# Substitutions in an antibody Fv against a thioesterase

The target is a thioesterase from Gammaproteobacteria.

Target sequence: MVDLIALQALYDAEISLVEPMQLKVVSFVDDSLTVRAPLECNKNHHGTAFGGSLYCGLLLAGWGHVHLLLEEAGLKADIVVSKAEIKYRLPVAQDFEAYTVAPKAEFKQRFLEGVGKKGRGKLELTSRVDVDGKQAAALKVQFTVY

Starting Fv, numbered sequentially along each chain: VH: QVQLVQSGAEVKKPGSSVKVSCKASGGSISTGRLSWVRQAPGQGLEWMGWIVPKINVTNYAQKFQGRVIITADESSNTAYMELNSLKSEDTAVYYCAKGEYLSTSSGYYYSLVDLAIWGQGTMVTVSS VL: DIVLTQTPLSLPVSLGDQASISCRSSQSLVRSYGNTDLHWYLQKPGQSPKLLIYKVSNRFSGVPDRFSGSGSGTDFTLKISRVEAEDLGVYFCSQESRSNRITFGAGTKLELK

In silico complex, binder last:
């Protein structure tokens, strides 16, 4: 059983940008983590979402997902980003949600087995921000745990 | 709350094997992870390994690698520890112990804490 | 593996005394985000170990407030403000902060003078 209140508390306590972004955990359903941020405190000079805020929201959705996978499995490891690639496709002129795409079951299992047996593992996650059903931004991140 | 009940004491000869069971009640064996810990007479605690039953992943202490097998059977809500090639120095009480989600700070969130709930122990005596 | 060194190994007390037990780790137990999985157990004669304090300073359910834990990094302390007869036994520290491998201190026997 995952604890979204605990994830929010962890974000608030340990990640300095969460508070000024007003980043909130929304849901973890069907192996997909969703976080939300308001536009107002995340604007660029054009009045749309700052690309840095989109990146951080997308990254923290992925990071939070890995954290929840480890917690559910009873495994303890530090999570770092080893690679990240973002694509910006549409401006975001509203409050936004970043959600992870469910990883394939085989990759998730191999990751958890690696962490459990070797204390190390890598998992690639994709996260997205959509506007009107279209992809506005997407982040592909390789997380390394140790 | 979760309770862990272990199988009874055993007397074994050197070179043989022992398999100790640990049955959970009041909760599932498969939540979190379950460890085996032993204690030789008059000695301290020694972690042997754990299993994450949900994903069937084990981690063994180096000292026991190759001699210990930890398994779990979700249908019977029971975990097992098998120790092979027994020696006299394996004489000990063997405990199972389970992790539990516990609140931290003022109770604002929960975190997994291993070895929170312990079985009653199983004495295994290895003698000629 | 991380070595935990407990001192003293034996602690004679009179009932009502303050008691203090040290656990020193060979490496820092602090993980990212301030997590420190250092725990304390009491094993009374003839019984299984029981969890007393988890994550340095959190009392487990049913543990009296005369027990307190503190410390950071490599140095940790369990204190009993007024020892009672039911507190006698062997105290162990344990860690699970890295590699998901668990180690214990050698134990501290709290006993009457």
């Amino acid at each position: 059983m995952v604890d979204l209140i605990a994830l929010q508390a962890l974000y608030d306590a340990e990640i300095s940008l969460v508070e000024p972004m007003q980043l909130k955990v929304v849901s973890f359903v069907d192996d997909s983590l969703t976080v939300r941020a308001p536009l107002e405190c995340n604007k660029n000079h054009h009045g749309t979402a700052f690309g840095g805020s989109l990146y951080c929201g997308l990254l923290l959705a992925g990071w939070g997902h890995v954290h929840l996978l480890l917690e559910e499995a009873g495994l303890k490891a530090d999570i770092v980003v080893s690679k990240a690639e973002i694509k910006y496709r549409l401006p975001v002129a509203q409050d936004f949600e970043a959600y992870t795409v469910a990883p394939k079951a085989e990759f998730k299992q191999r990751f958890l087995e690696g962490v459990g047996k070797k204390g190390r593992g890598k998992l690639e996650l994709t996260s997205r921000v959509d506007v009107d059903g279209k992809q506005a931004a997407a982040l592909k991140v390789q997380f390394t745990v140790y | 709350q979760v309770q862990l009940v272990q199988s009874g004491a055993e007397v074994k000869k050197p070179g043989s094997s022992v398999k100790v069971s640990c049955k959970a009640s009041g909760g599932s064996i498969s939540t979190g992870r379950l460890s085996w810990v032993r204690q030789a007479p008059g000695q301290g605690l020694e972690w042997m390994g754990w299993i994450v039953p949900k994903i069937n992943v084990t981690n063994y202490a180096q000292k026991f690698q190759g001699r210990v097998i930890i398994t779990a059977d979700e249908s019977s809500n029971t975990a097992y520890m098998e120790l092979n090639s027994l020696k006299s120095e394996d004489t000990a009480v063997y405990y199972c112990a389970k992790g539990e989600y516990l609140s931290t700070s003022s109770g604002y969130y929960y975190s997994l804490v291993d070895l929170a709930i312990w079985g009653q122990g199983t004495m295994v005596t290895v003698s000629s | 593996d991380i070595v935990l060194t407990q001192t003293p190994l034996s602690l004679p007390v009179s009932l009502g005394d303050q008691a203090s037990i040290s656990c020193r780790s060979s490496q820092s137990l602090v993980r990212s985000y301030g997590n420190t999985d250092l725990h304390w157990y009491l094993q009374k004669p003839g019984q299984s170990p029981k969890l007393l304090i988890y994550k340095v300073s959190n009392r487990f359910s049913g543990v009296p407030d005369r027990f307190s834990g503190s410390g950071s990094g490599t140095d940790f302390t369990l204190k009993i403000s007024r020892v009672e007869a039911e507190d006698l036994g062997v105290y162990f520290c344990s860690q699970e902060s890295r590699s998901n491998r668990i180690t214990f201190g050698a134990g501290t026997k709290l006993e009457l003078k």

All structures and binding effects here come from computed models of the complex, not from measurements.

## Step 1: VL R31Y/Y33K

What happens when basic and aromatic side chains trade places in CDR-L1?

Result: Predicted affinity decreases sharply. In the parent, VL R31 lies against target K76 and forms a salt bridge with target D78, while VL Y33 rests on target L10, E14 and W63. The variant cannot be placed reliably, so its contacts are unknown.

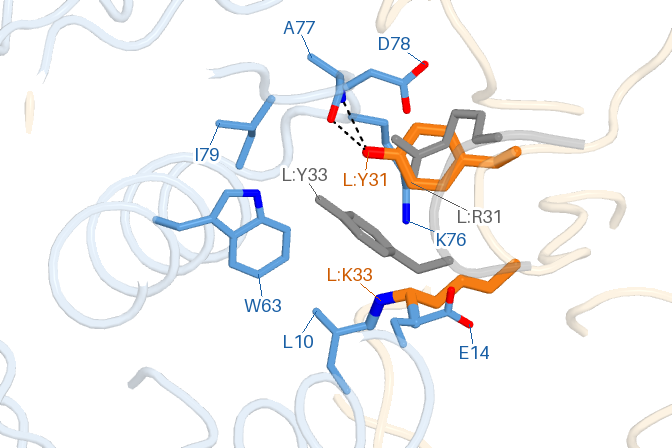
VL R31Y/Y33K near target E14, W63, K76 and D78, with old side chains gray, new ones orange and target residues blue. These views use one predicted model apiece and draw its polar contacts as dashes; only those that persist from model to model count as bonds in the text.

## Step 2: VH Y101R/L112R

How do two arginines fare in CDR-H3?

Result: The calculation strongly disfavors them. VH Y101 only grazes target M1, E71 and E72, whereas VH L112 packs against target G74 and hydrogen-bonds through its backbone to target K76. Despite the nearby glutamates, the arginines yield no dependable binding mode.

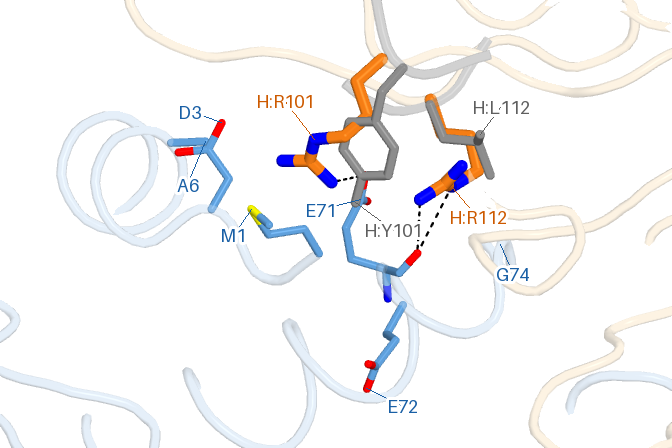
VH Y101R/L112R near target M1, E71, E72 and G74.

## Step 3: VH R33K/Y109I

What do lysine in CDR-H1 and isoleucine in CDR-H3 bring?

Result: Predicted affinity falls steeply, and the modelled complex is uncertain. VH R33 contacts target G74 and hydrogen-bonds to its backbone, while VH Y109 covers target A6 and A9. Losing either the guanidinium group or the ring could be responsible.

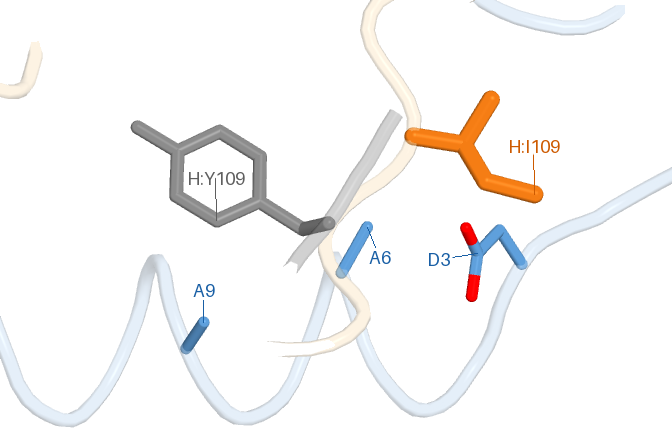
VH Y109I overlaid on the parent's pose, beside target D3, A6 and A9.

## Step 4: VH L112R

What does this arginine do alone?

Result: It is heavily disfavored by the calculation, with no reliable placement. This substitution would suffice to explain step 2. The leucine's site against target G74, close to target K76, probably tolerates a charged side chain poorly.

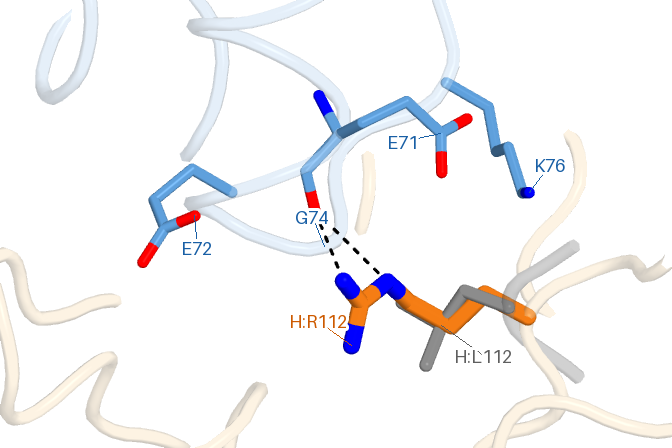
VH L112R among target E71, E72, G74 and K76.

## Step 5: VH L112D / VL R31W

How does the opposite charge fare, together with tryptophan in CDR-L1?

Result: Predicted affinity decreases greatly, and no trustworthy complex emerges. Aspartate replaces the nonpolar surface against target G74, and tryptophan cannot form a salt bridge with target D78. Their effects cannot be separated.

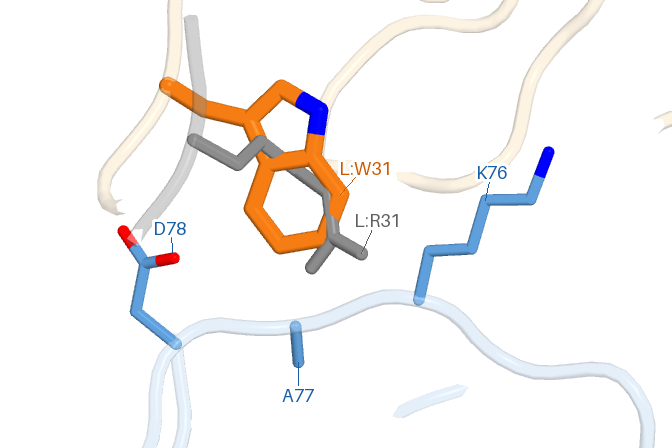
VL R31W beside target K76, A77 and D78.

## Step 6: VH L112W

What if the same leucine becomes a large aromatic residue?

Result: The substitution is favored by the calculation and enters the parent. VH W112 keeps the packing against target G74 and the backbone hydrogen bond to target K76, and adds another to target E71. VH Y101 now also packs against that glutamate. Since the new bond uses the binder's backbone, the indole may help by adjusting how CDR-H3 sits.

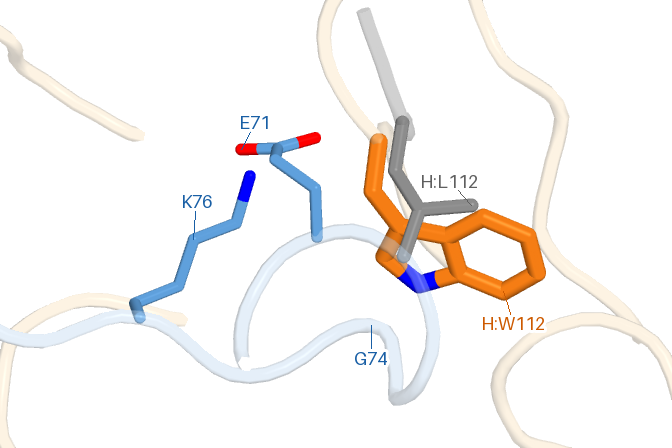
VH L112W with target E71, G74 and K76.

## Step 7: VH S111T / VL R31V

What is the effect of two β-branched residues?

Result: Predicted affinity drops far below the new parent's. VH S111 only brushes target E71 and K76, while VL R31 packs against target K76, despite their like charges, and pairs with target D78. Valine's shorter reach or threonine's extra methyl may matter, but the model is too uncertain to tell.

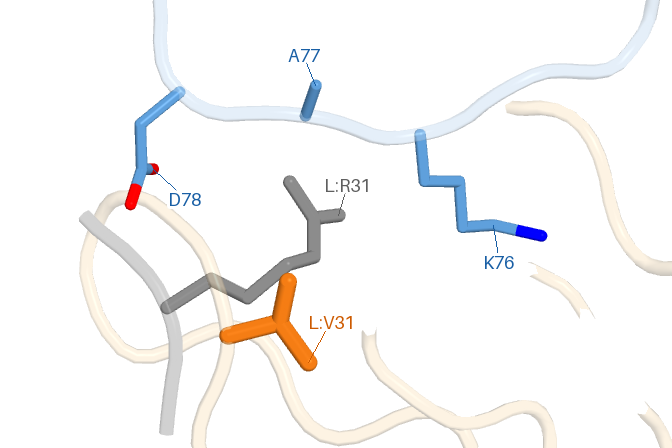
VL R31V near target K76, A77 and D78.

## Step 8: VH I55V / VL R98K

How do conservative substitutions in CDR-H2 and CDR-L3 compare with the parent?

Result: The pair is disfavored by the calculation. VH V55 retains isoleucine's backbone hydrogen bond to target Q109 and its contact with target L112. VL K98 forms a salt bridge with target D78, which the arginine hardly reaches in this parent. However, VL R31 loses its own bridge to that aspartate, and VH T58 loses its backbone hydrogen bond to target K117. These losses may outweigh the gain.

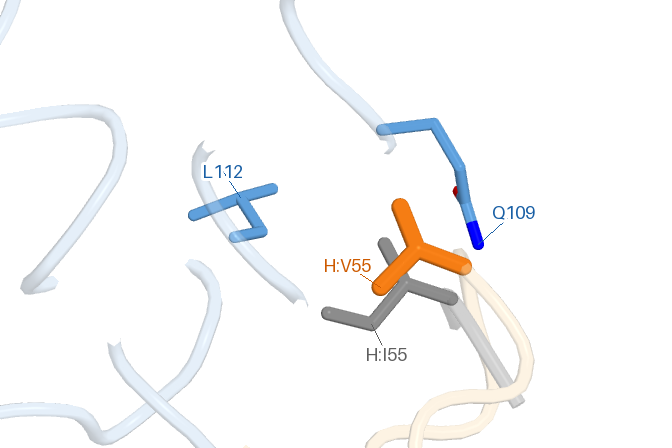
VH I55V beside target Q109 and L112.

## Step 9: VH R33Y / VL S97G

What follows from tyrosine in CDR-H1 and glycine in CDR-L3?

Result: A large decrease in predicted affinity follows, without a credible bound arrangement. VL S97 has only marginal contact with target K76, so losing the hydrogen bond from VH R33 to target G74 is a plausible cause. Glycine could also loosen its loop.

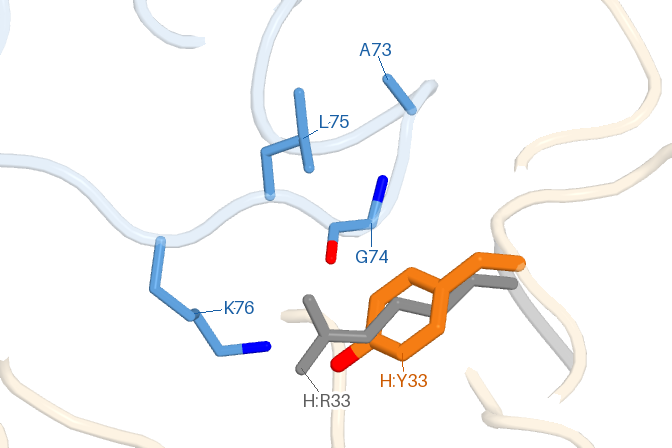
VH R33Y near target A73, G74, L75 and K76.

## Step 10: VL E96D/N100Q

What if one CDR-L3 side chain shortens and another lengthens?

Result: Predicted affinity increases, and both substitutions are carried forward. VL D96 packs against target K76, which the parent's glutamate only skims. VL Q100 preserves asparagine's contacts with target L75 and K76, including the hydrogen bond to the latter's backbone, and also reaches target G116. The closer fit may offset the loss of the salt bridge between VL R31 and target D78, though neither substitution can be credited alone.

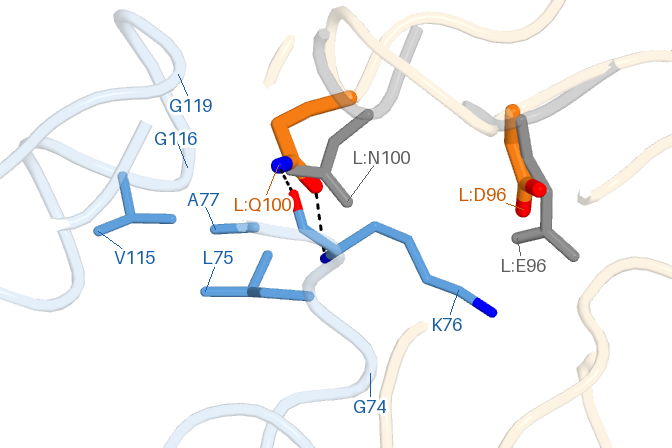
VL E96D/N100Q with target L75, K76 and G116.

## Step 11: VH Y108F / VL D96Y

What comes of removing a hydroxyl and replacing an acid with a ring?

Result: The calculation strongly disfavors the variant and cannot position it confidently. VH Y108 scarcely meets target A9, whereas VL D96 sits against target K76. A bulky, neutral tyrosine may suit that lysine poorly, but it is not tested alone.

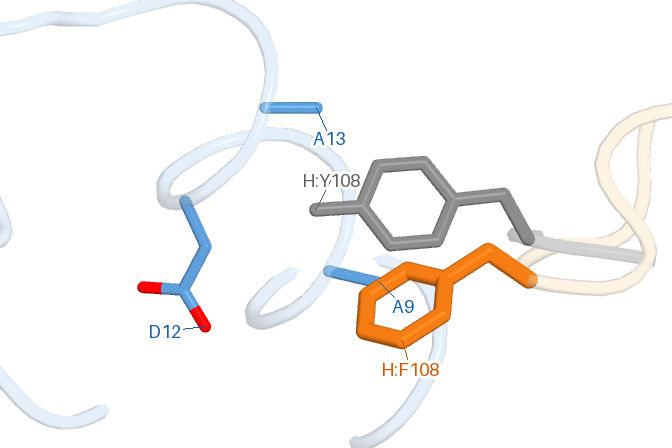
VH Y108F overlaid on the parent's pose, near target A9, D12 and A13.

## Step 12: VL D96Y/Q100R

How does the same tyrosine behave alongside an arginine?

Result: Predicted affinity again decreases sharply, leaving the new contacts unresolved. Both parent residues touch target K76. Removing an acid and adding a positive charge plausibly makes that lysine's surroundings less hospitable.

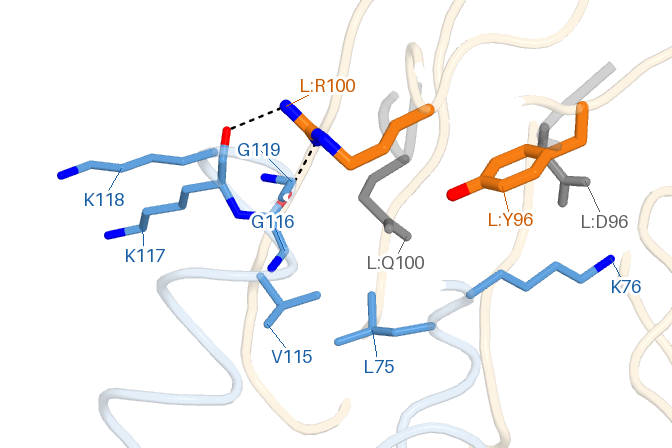
VL D96Y/Q100R near target L75, K76, G116 and K117.

## Step 13: VH G32T/Y101W

What does extra bulk do in CDR-H1 and CDR-H3?

Result: Predicted affinity decreases. VH G32 shares a backbone-to-backbone hydrogen bond with target E72, but threonine makes no lasting contact. VH Y101 packs against target M1 and hydrogen-bonds to the backbone of target E71, while tryptophan merely grazes both. VH T58 also loses its bond to target K117. Target K76 gains packing from VH W112 and a salt bridge from VL D96, apparently too little to compensate.

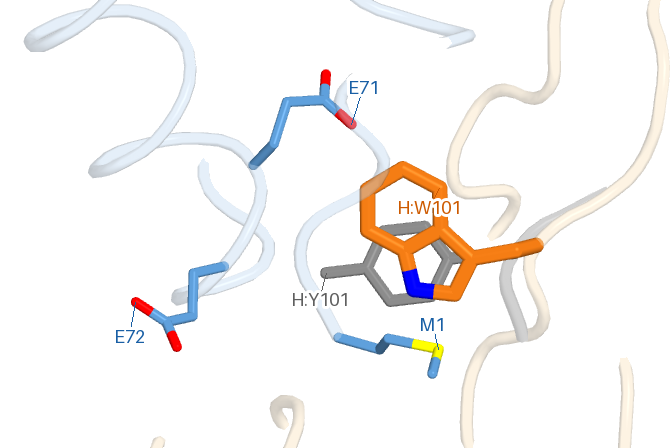
VH Y101W with target M1, E71 and E72.

## Step 14: VH V52L/S106E

How do a longer aliphatic residue in CDR-H2 and an acid in CDR-H3 fare?

Result: They are disfavored by the calculation. VH L52 keeps valine's contact with target A73 and adds target L75, while VH position 106 has no persistent contact before or after. VH I55 gains packing with target Q109, as does VH W112 with target K76, and VL Y33 hydrogen-bonds to target H67. VH R33 loses its packing against target G74, but the contacts do not clearly explain the outcome.

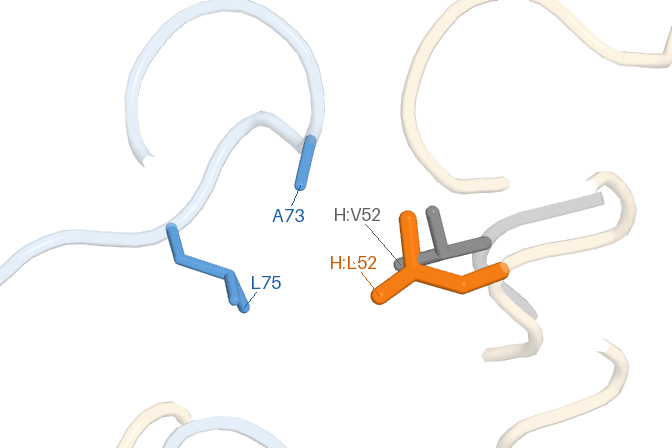
VH V52L beside target A73 and L75.

## Step 15: VH Y108N / VL Y33F

What happens when a tyrosine is replaced in each of CDR-H3 and CDR-L1?

Result: Predicted affinity increases, and both substitutions are kept. VH N108 only brushes target A9, and VL F33 lies against target E14 and W63, just as the tyrosines do in the parent. These unchanged contacts leave the gain unexplained.

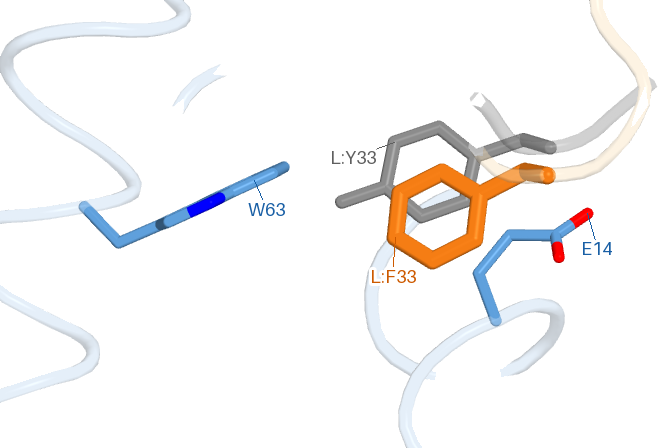
VL Y33F with target E14 and W63.

## The final design: VH Y108N/L112W / VL Y33F/E96D/N100Q

The step 15 design is the best overall, with a confidently modelled interface and much higher predicted affinity than the starting Fv.

Final sequence: VH: QVQLVQSGAEVKKPGSSVKVSCKASGGSISTGRLSWVRQAPGQGLEWMGWIVPKINVTNYAQKFQGRVIITADESSNTAYMELNSLKSEDTAVYYCAKGEYLSTSSGNYYSWVDLAIWGQGTMVTVSS VL: DIVLTQTPLSLPVSLGDQASISCRSSQSLVRSFGNTDLHWYLQKPGQSPKLLIYKVSNRFSGVPDRFSGSGSGTDFTLKISRVEAEDLGVYFCSQDSRSQRITFGAGTKLELK

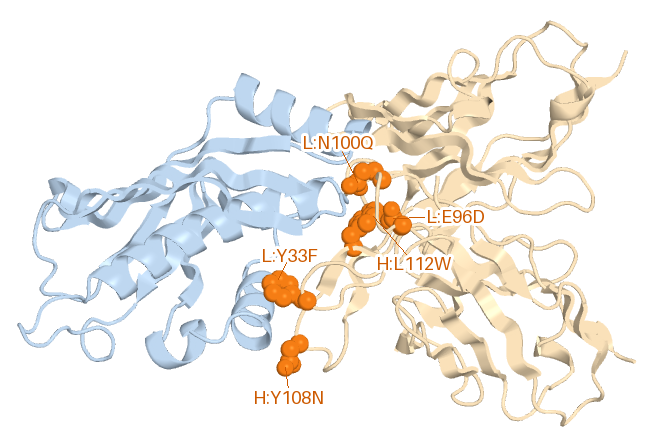
The final complex, with the target pale blue, the binder pale orange and side chains that differ from the start as orange spheres.

## What this target wants from a binder

The predictions favor a binder that grips target residues E71 to D78, often through backbone hydrogen bonds. The clearest preference is at VH 112, beside target G74, where tryptophan outperforms leucine and arginine is strongly disfavored. Around target K76, the favored arrangement has aspartates at VL 37 and 96 and glutamine at VL 100, with VL S32 bonding to nearby target D78.

Aromatic residues cover the flanks in the models: VL F33 on target E14 and W63, VH Y109 on target A6, A9 and L10, VH Y101 on target M1 and E71, and VH W50 on target L75 and G116. VH K54 pairs with target E72, and the backbone of VH T58 bonds to target K117.

The calculations argue against charge at VH 112, tyrosine at VL 96, and replacing VH R33 or VL R31, although only VH L112R is tested alone. They also favor preserving the existing network, since variants that add contacts can still lose predicted affinity.